The target is ribosomal RNA small subunit methyltransferase G from Nautiliales.

Target sequence, possibly a single domain: MNKFDIFTNELLKWNKVHKFTNYKTPEEIREQIEDSLYPLEKIKHYKTALDIGTGAGFPGLVLAIAMPETKWYLVEPLKKRYSFLNYMKIKLNLDNVKIVPSRLEKADIDPVELITTRAVMPTSKIIEISRPYLEKNGKILLYKGSNALEELKEAKVNAEIISKGNRNYIFIKDI

Starting nanobody, numbered sequentially along the chain: QVQLQESGGGLVQAGGSLRLSCAASGNTYLLYYMGWYRQAPGKEREFVAAIYSDGSTNYADSVKGRFTISRDNAKNTVYLQMNSLKPEDTAVYYCASIGELYWGQGTQVTVSS

Predicted structure:
Amino acid sequence: MNKFDIFTNELLKWNKVHKFTNYKTPEEIREQIEDSLYPLEKIKHYKTALDIGTGAGFPGLVLAIAMPETKWYLVEPLKKRYSFLNYMKIKLNLDNVKIVPSRLEKADIDPVELITTRAVMPTSKIIEISRPYLEKNGKILLYKGSNALEELKEAKVNAEIISKGNRNYIFIKDI
Amino acid sequence: QVQLQESGGGLVQAGGSLRLSCAASGNTYLLYYMGWYRQAPGKEREFVAAIYSDGSTNYADSVKGRFTISRDNAKNTVYLQMNSLKPEDTAVYYCASIGELYWGQGTQVTVSS
């Protein structure tokens, strides 16, 4: 059983006991894993990364499993969520992961090369709160739905978009 | 889903060379991070080398300068060139993809003194 199978099984167990997420089947969780992983086709190696609002593991925990030589900061303020993330860190022996139990604006993290988020928040706000945590030439990867292009135009940033169906993965640079 | 098939193992004298191949098929985003691992009898599996889709590499200290990992993205194949082999390199060598999600069945490398 690989690390993604273990993660899937544990998330299902946690959902039954705590009503933690609305994902009820292994197939629903696998779809979220695949969504998290899809942009890897266009990603280079990064030494350090930070995920804003990792929640039950998406995308940050999934990416940390896939990128074992990248140091990942998983920033999640809600106790039930970061408790699950910490449990998975230990269960999967993820030595490359640090769970940061705070809002990003209050986190004591040195700048990183990559910031990821699936958070429901305007692109301009994501850029604002991320700026102190980005290294020079650092990038932001956004996981967005159908309105990605319009939000991106309004933010007036240098970006590249990868699309799959109604999902959009936005790489923002030169911040 | 990805499938991994190792080849190129065998018996070689100390100081010799071997080249391992790992042919991969399946979803290309699962090939982002490809690695070689090895397991000697009675020991835990250990990291040997890794290569990212952008060509950047990482090596275990015990093999630096002797082993070279490379990839041919057109063939979805990863290689491990092993030079200056030592008896302590004797192990089953495994190819693995992203997050150690998929493993090959392994290929035996035996280095005689």
């Amino acid at each position: 059983m690989n690390k993604f199978d273990i993660f899937t099984n544990e998330l299902l167990k946690w959902n039954k006991v705590h009503k933690f997420t609305n994902y009820k089947t292994p197939e629903e969780i696998r779809e979220q894993i695949e969504d998290s992983l899809y942009p890897l086709e266009k990603i280079k190696h990064y030494k350090t990364a930070l995920d804003i609002g990792t929640g039950a593991g998406f995308p940050g925990l999934v990416l940390a499993i896939a990128m074992p030589e990248t140091k990942w900061y998983l920033v999640e303020p809600l106790k039930k969520r970061y408790s699950f993330l910490n449990y998975m860190k230990i269960k999967l022996n993820l030595d490359n992961v640090k769970i940061v139990p705070s809002r990003l604006e209050k986190a004591d993290i040195d700048p990183v090369e990559l910031i990821t988020t699936r958070a429901v928040m305007p692109t301009s706000k994501i850029i604002e709160i991320s700026r102190p945590y980005l290294e020079k030439n650092g990038k932001i990867l956004l996981y967005k739905g159908s309105n990605a292009l319009e939000e991106l135009k309004e933010a007036k940033v240098n970006a590249e978009i990868i699309s799959k169906g109604n999902r959009n993965y936005i790489f923002i640079k030169d911040i | 889903q990805v499938q991994l098939q190792e080849s190129g193992g065998g018996l070689v004298q100390a100081g010799g060379s071997l080249r391992l191949s790992c042919a991969a098929s399946g979803n290309t985003y699962l090939l982002y991070y490809m690695g070689w691992y090895r397991q000697a009898p009675g020991k835990e599996r250990e990291f040997v080398a890794a290569i990212y889709s952008d060509g950047s590499t990482n090596y275990a200290d015990s093999v630096k300068g002797r082993f070279t990992i490379s990839r041919d993205n057109a063939k979805n194949t990863v290689y491990l060139q092993m030079n200056s082999l030592k008896p302590e390199d004797t192990a089953v060598y495994y190819c693995a993809s992203i997050g150690e999600l998929y493993w090959g069945q392994g290929t035996q490398v035996t280095v005689s003194s």

Everything said here about structure and binding comes from computational prediction, not measurement.

Consider N27D, which is predicted to worsen binding greatly. Asn27, in the binder's CDR1, has no steady contact with the target, yet with aspartate there the model finds no reliable binding position. The contacts do not explain the loss. The starting design remains the template, the best design so far.

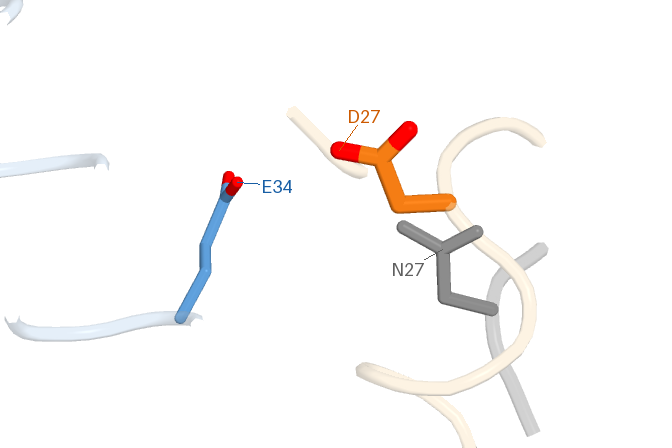
N27D with target Glu34, showing the old side chain in gray, the new one in orange and the target residue in blue. These views use one predicted model apiece and draw its polar contacts as dashes; a bond that most other predictions lack is treated as absent in the text.

D54T/E100F, applied to the template, yields a much looser predicted binder. In CDR2, Asp54 rests against target Lys44 and hydrogen bonds to the backbone of target His45, while Glu100 in CDR3 only grazes target Asn2. The variant cannot be placed with confidence. Losing the aspartate's hydrogen bond may matter, but neither substitution is isolated.

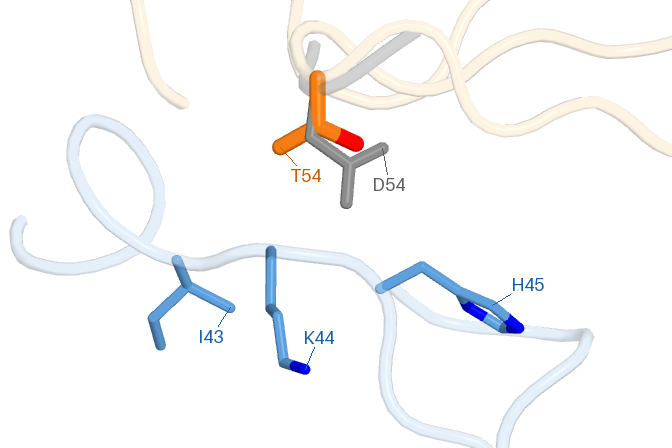
D54T laid onto the template's pose, with target Ile43, Lys44 and His45.

The model says Y32W/D54G severely weakens the interface. The binder's Tyr32, in CDR1, lies against target Leu40, Ile43, Lys44 and Met67 and hydrogen bonds to the Lys44 backbone. Tryptophan is bulkier and lacks the hydroxyl, while glycine removes the Asp54 side chain altogether. Either could explain why no convincing complex emerges.

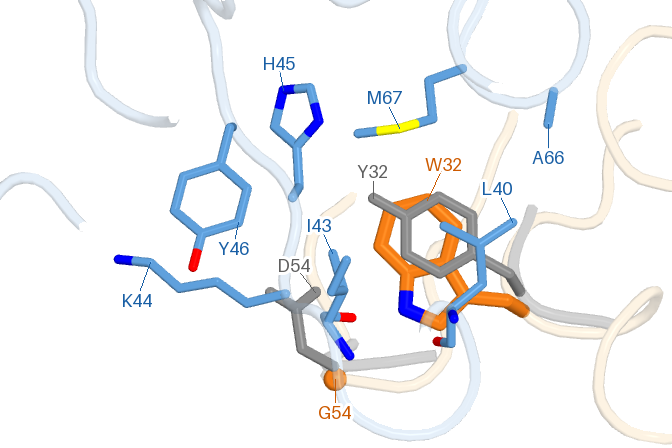
Y32W/D54G laid onto the template's pose, with target residues including Leu40, Lys44, His45 and Met67.

Against the template, A50L/L101V likely loses on binding by a wide margin. Ala50 in CDR2 makes no lasting target contact. Leu101 in CDR3 touches target Asn2 and Phe4, and its backbone hydrogen bonds to Asn2. The variant has no dependable pose, and this trial cannot separate added bulk at position 50 from shorter reach at 101.

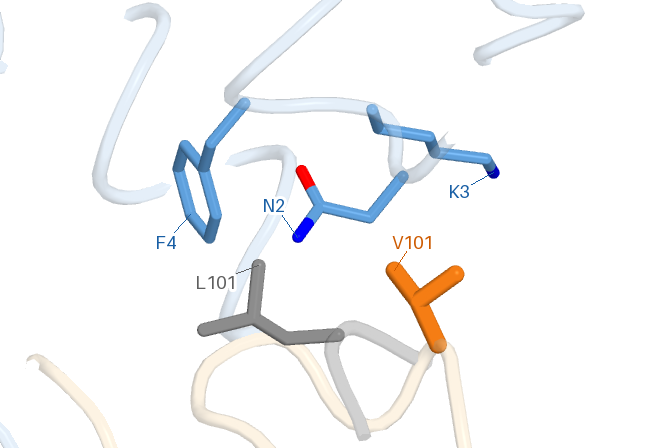
L101V with target Asn2, Lys3 and Phe4.

T28I likely disfavors complex formation strongly. Thr28 in CDR1 hydrogen bonds to target Glu41. Isoleucine keeps the branched shape but has no hydroxyl to offer a carboxylate, which may be why the model no longer settles on a pose.

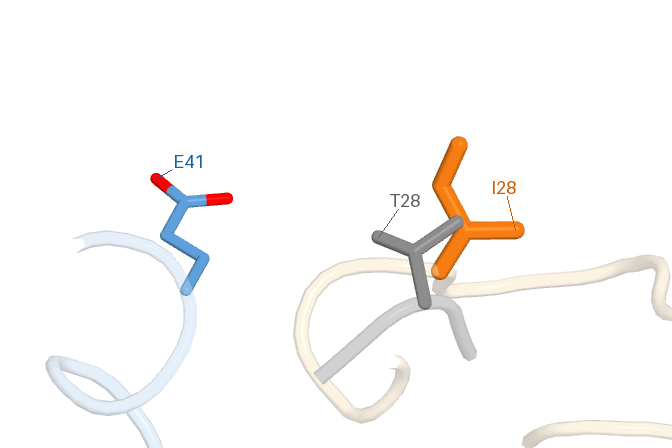
T28I with target Glu41.

The D54I variant is expected to bind far less tightly than the template. It puts a hydrocarbon where the binder's Asp54 meets target Lys44 and the His45 backbone, and docking becomes uncertain. With this position now isolated, the inference is that a small, negatively charged hydrogen bond acceptor suits the spot beside the lysine.

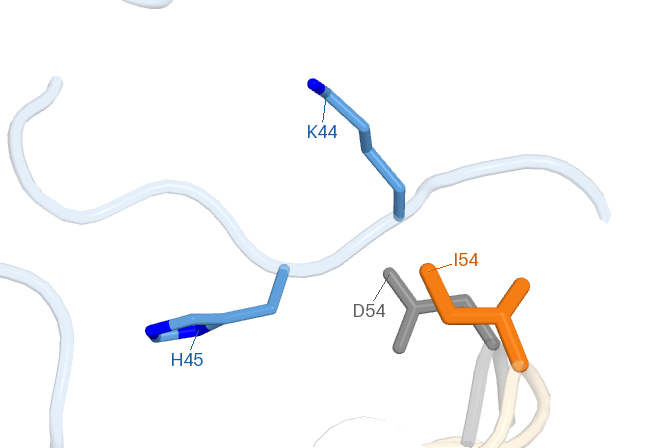
D54I laid onto the template's pose, with target Lys44 and His45.

Consider I98V/L101V, which tends to improve predicted binding. In CDR3, Ile98 touches target Leu40 and Ala66, whereas Val98 touches Phe4 and Ala66. Val101 stays against target Asn2 and Phe4 but gives up the backbone hydrogen bond. Elsewhere, binder Tyr29 reaches target Leu40, binder Ser53 hydrogen bonds to the target Ile43 backbone, and binder Gly99 forms a backbone-to-backbone hydrogen bond with target Ala66.

The smaller side chains may let the loop seat more closely, though neither earns the credit alone. The result also hints that Leu50 is the burden in A50L/L101V. This variant becomes the template.

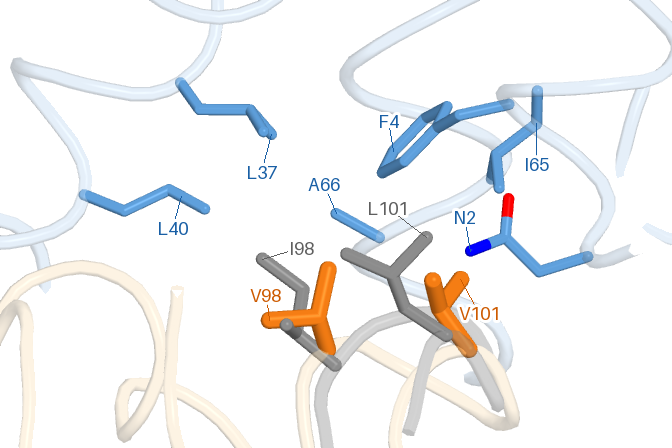
I98V/L101V with target residues including Asn2, Phe4, Leu40 and Ala66.

Applied to this template, Y29S yields a far looser binder in the model. Tyr29 in CDR1 spreads across target Leu37, Tyr38, Leu40 and Glu41, and its backbone hydrogen bonds to Glu41. Serine is probably too small and polar to cover this largely hydrophobic stretch of helix, and no trustworthy pose remains.

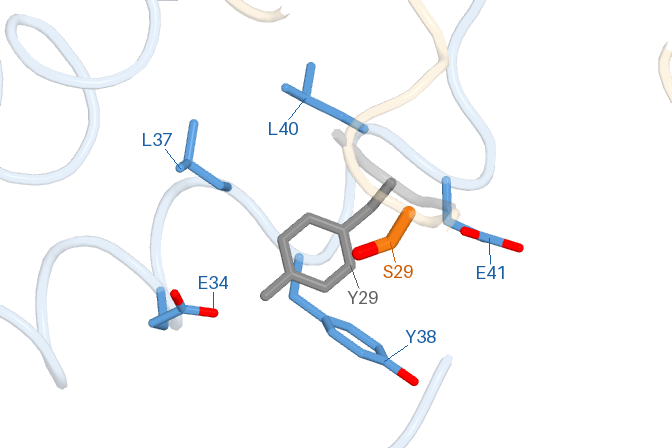
Y29S laid onto the template's pose, with target Glu34, Leu37, Tyr38, Leu40 and Glu41.

The model says A50S strengthens the interface. The binder's Ala50 only brushes target Glu69, whereas Ser50 hydrogen bonds to it. A hydroxyl appears to give the carboxylate a partner at little cost in space, and the gain comes even though binder Ser53 loses its bond to the target Ile43 backbone. Ser50 joins the template.

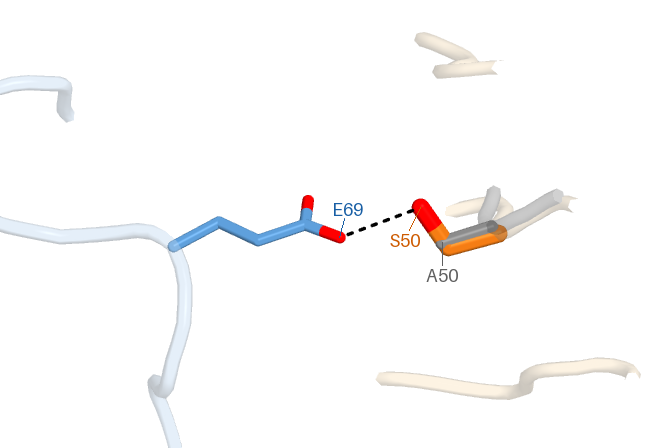
A50S with target Glu69.

Against the template, Y33R/G99W likely loses heavily on binding. Tyr33 in CDR1 rests on target Pro68 and Glu69, but Arg33 finds no steady partner despite its positive charge. In CDR3, Trp99 meets target Ile33, Glu34 and Leu37 in place of the glycine's backbone bond to Ala66. The binder shifts, so that its Thr28 and Tyr29 lose their hydrogen bonds to target Glu41 and its Val98 leaves target Ala66. The new tryptophan contacts apparently do not repay that disruption.

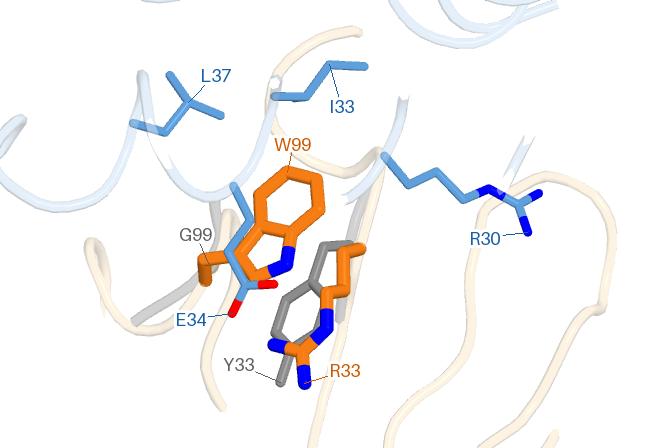
Y33R/G99W with the old binder laid onto the new pose, showing target Arg30, Ile33, Glu34 and Leu37.

Y33F/V98Y likely disfavors complex formation to a large degree. Phenylalanine keeps the ring that meets target Pro68 and Glu69 but drops its hydroxyl. Tyrosine adds considerable bulk where the binder's Val98 fits among target Phe4, Leu37 and Ala66. Crowding is a plausible reason for the unresolved pose, although the missing hydroxyl cannot be excluded.

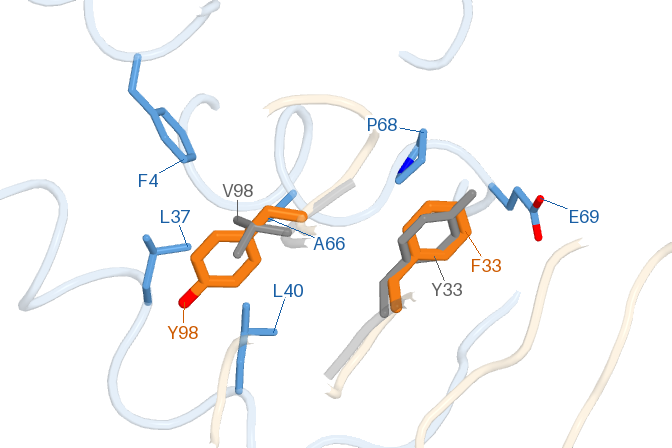
Y33F/V98Y with target residues including Phe4, Leu37, Ala66, Pro68 and Glu69.

The S53G/G99S variant should, by prediction, bind much less tightly than the template. Ser53 in CDR2 now only skims target Ile43, while binder Gly99 holds the backbone bond to target Ala66. The variant has no clear placement. Serine may hinder the close approach that glycine allows at 99, or Gly53 may loosen CDR2.

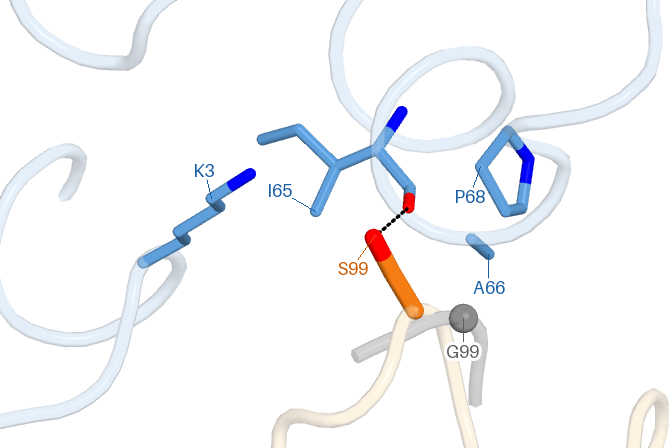
G99S with target Lys3, Ile65, Ala66 and Pro68.

Consider S53G/V98I, which is predicted to worsen binding sharply. The binder's Gly53 has no steady contact, and its Ile98 keeps target Phe4 and Ala66 but loses the valine's contact with Leu37. In CDR1, hydrogen bonds disappear between the Tyr29 backbone and target Glu41, and between Tyr32 and the target Lys44 backbone. Small changes thus seem to carry across the interface, though either substitution could be responsible.

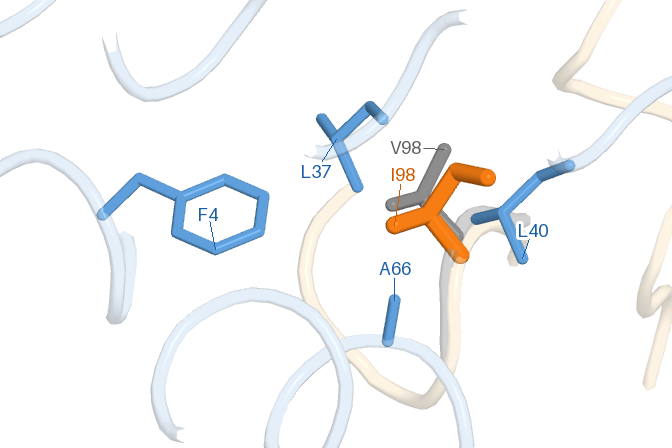
V98I with target Phe4, Leu37, Leu40 and Ala66.

Y52L/S56H, applied to the template, yields a tighter predicted binder. In CDR2, Tyr52 touches target His45 and Glu69 and hydrogen bonds to the latter, while Leu52 keeps only His45. The binder's His56 lies against that same histidine, which Ser56 scarcely reaches, and its Leu30 gains contact with target Leu37. Better enclosure of His45 may outweigh the lost bond, particularly as binder Ser50 still serves target Glu69. Both substitutions enter the template, their separate contributions unknown.

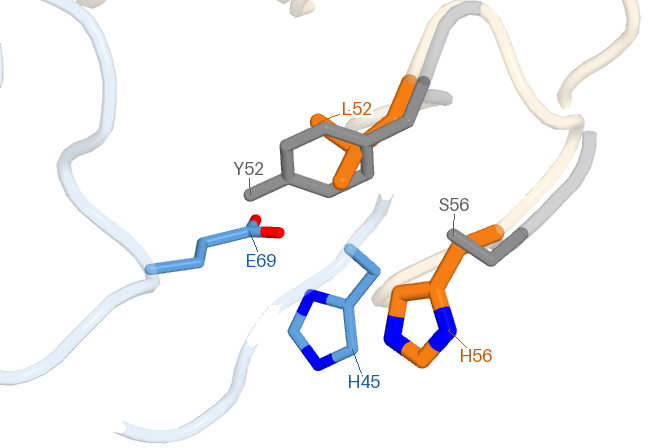
Y52L/S56H with target His45 and Glu69.

The model says S50K greatly weakens the interface. The binder's Ser50 hydrogen bonds to target Glu69, and although lysine offers a complementary charge, the variant has no credible pose. The long side chain may simply not fit, an inference consistent with the outcomes for alanine, serine and leucine here.

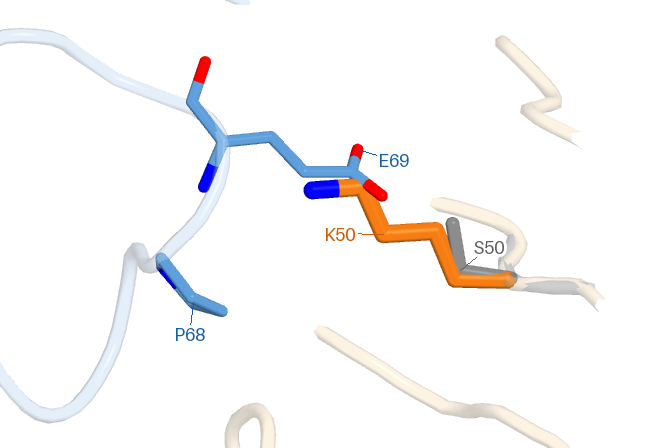
S50K laid onto the template's pose, with target Pro68 and Glu69.

Against the template, T28S/G99Y likely loses badly on binding. Serine retains a hydroxyl where binder Thr28 bonds to target Glu41, but tyrosine places a large ring where binder Gly99 meets the target Ala66 backbone. The model cannot position the variant reliably. Position 99 is the stronger suspect, although it is never changed alone.

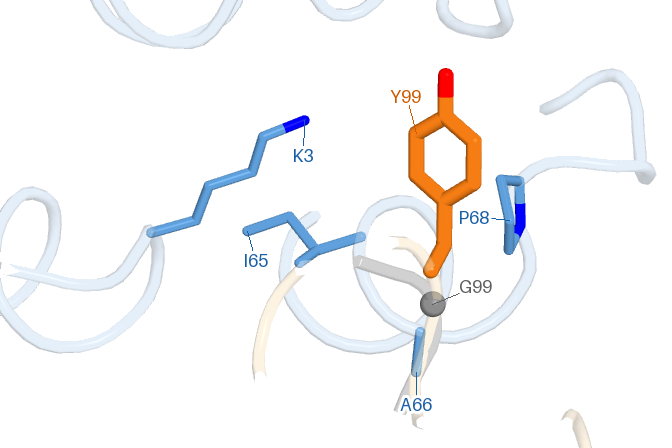
G99Y laid onto the template's pose, with target Lys3, Ile65, Ala66 and Pro68.

The best design overall carries A50S/Y52L/S56H/I98V/L101V. It is predicted to bind far better than the starting nanobody, and its interface is modelled with confidence.

Its sequence: QVQLQESGGGLVQAGGSLRLSCAASGNTYLLYYMGWYRQAPGKEREFVASILSDGHTNYADSVKGRFTISRDNAKNTVYLQMNSLKPEDTAVYYCASVGEVYWGQGTQVTVSS

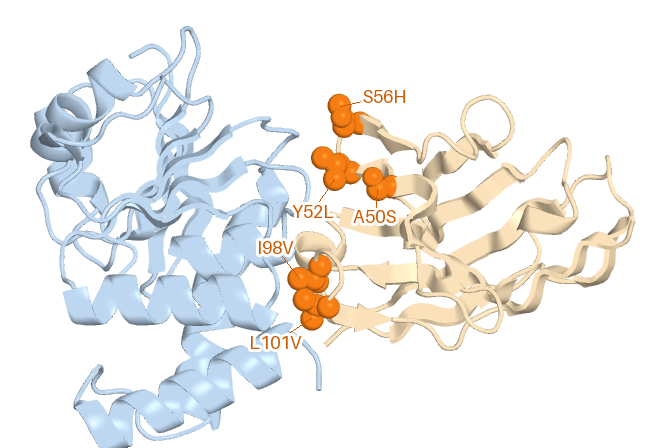
The whole final complex, with the target in pale blue, the binder in pale orange and side chains that differ from the start as orange spheres.

The predictions favor a binder whose CDR1 covers the target with aromatic rings: Tyr29 over target Leu37, Tyr38, Leu40 and Glu41, Tyr32 among target Leu40, Ile43, Lys44 and Met67, and Tyr33 on target Pro68 and Glu69. Short polar side chains supply hydrogen bonds, from Thr28 to target Glu41, Ser50 to target Glu69 and Asp54 to the target His45 backbone. Leucine at binder position 52 and histidine at 56 together suit packing against His45. In CDR3, the predictions favor compact valines at 98 and 101 beside target Phe4, with Gly99 against the target Ala66 backbone. The binder's Glu100 forms a salt bridge with target Lys3 in the best design.

Single substitutions argue against aspartate at binder position 27, isoleucine at 28 or 54, serine at 29 and lysine at 50. Paired substitutions suggest, less directly, avoiding extra bulk at 32, 50 or 98, glycine at 53 and replacement of Gly99. In these models, a complementary charge or a larger contact surface seems to offer little unless the side chain also fits the space.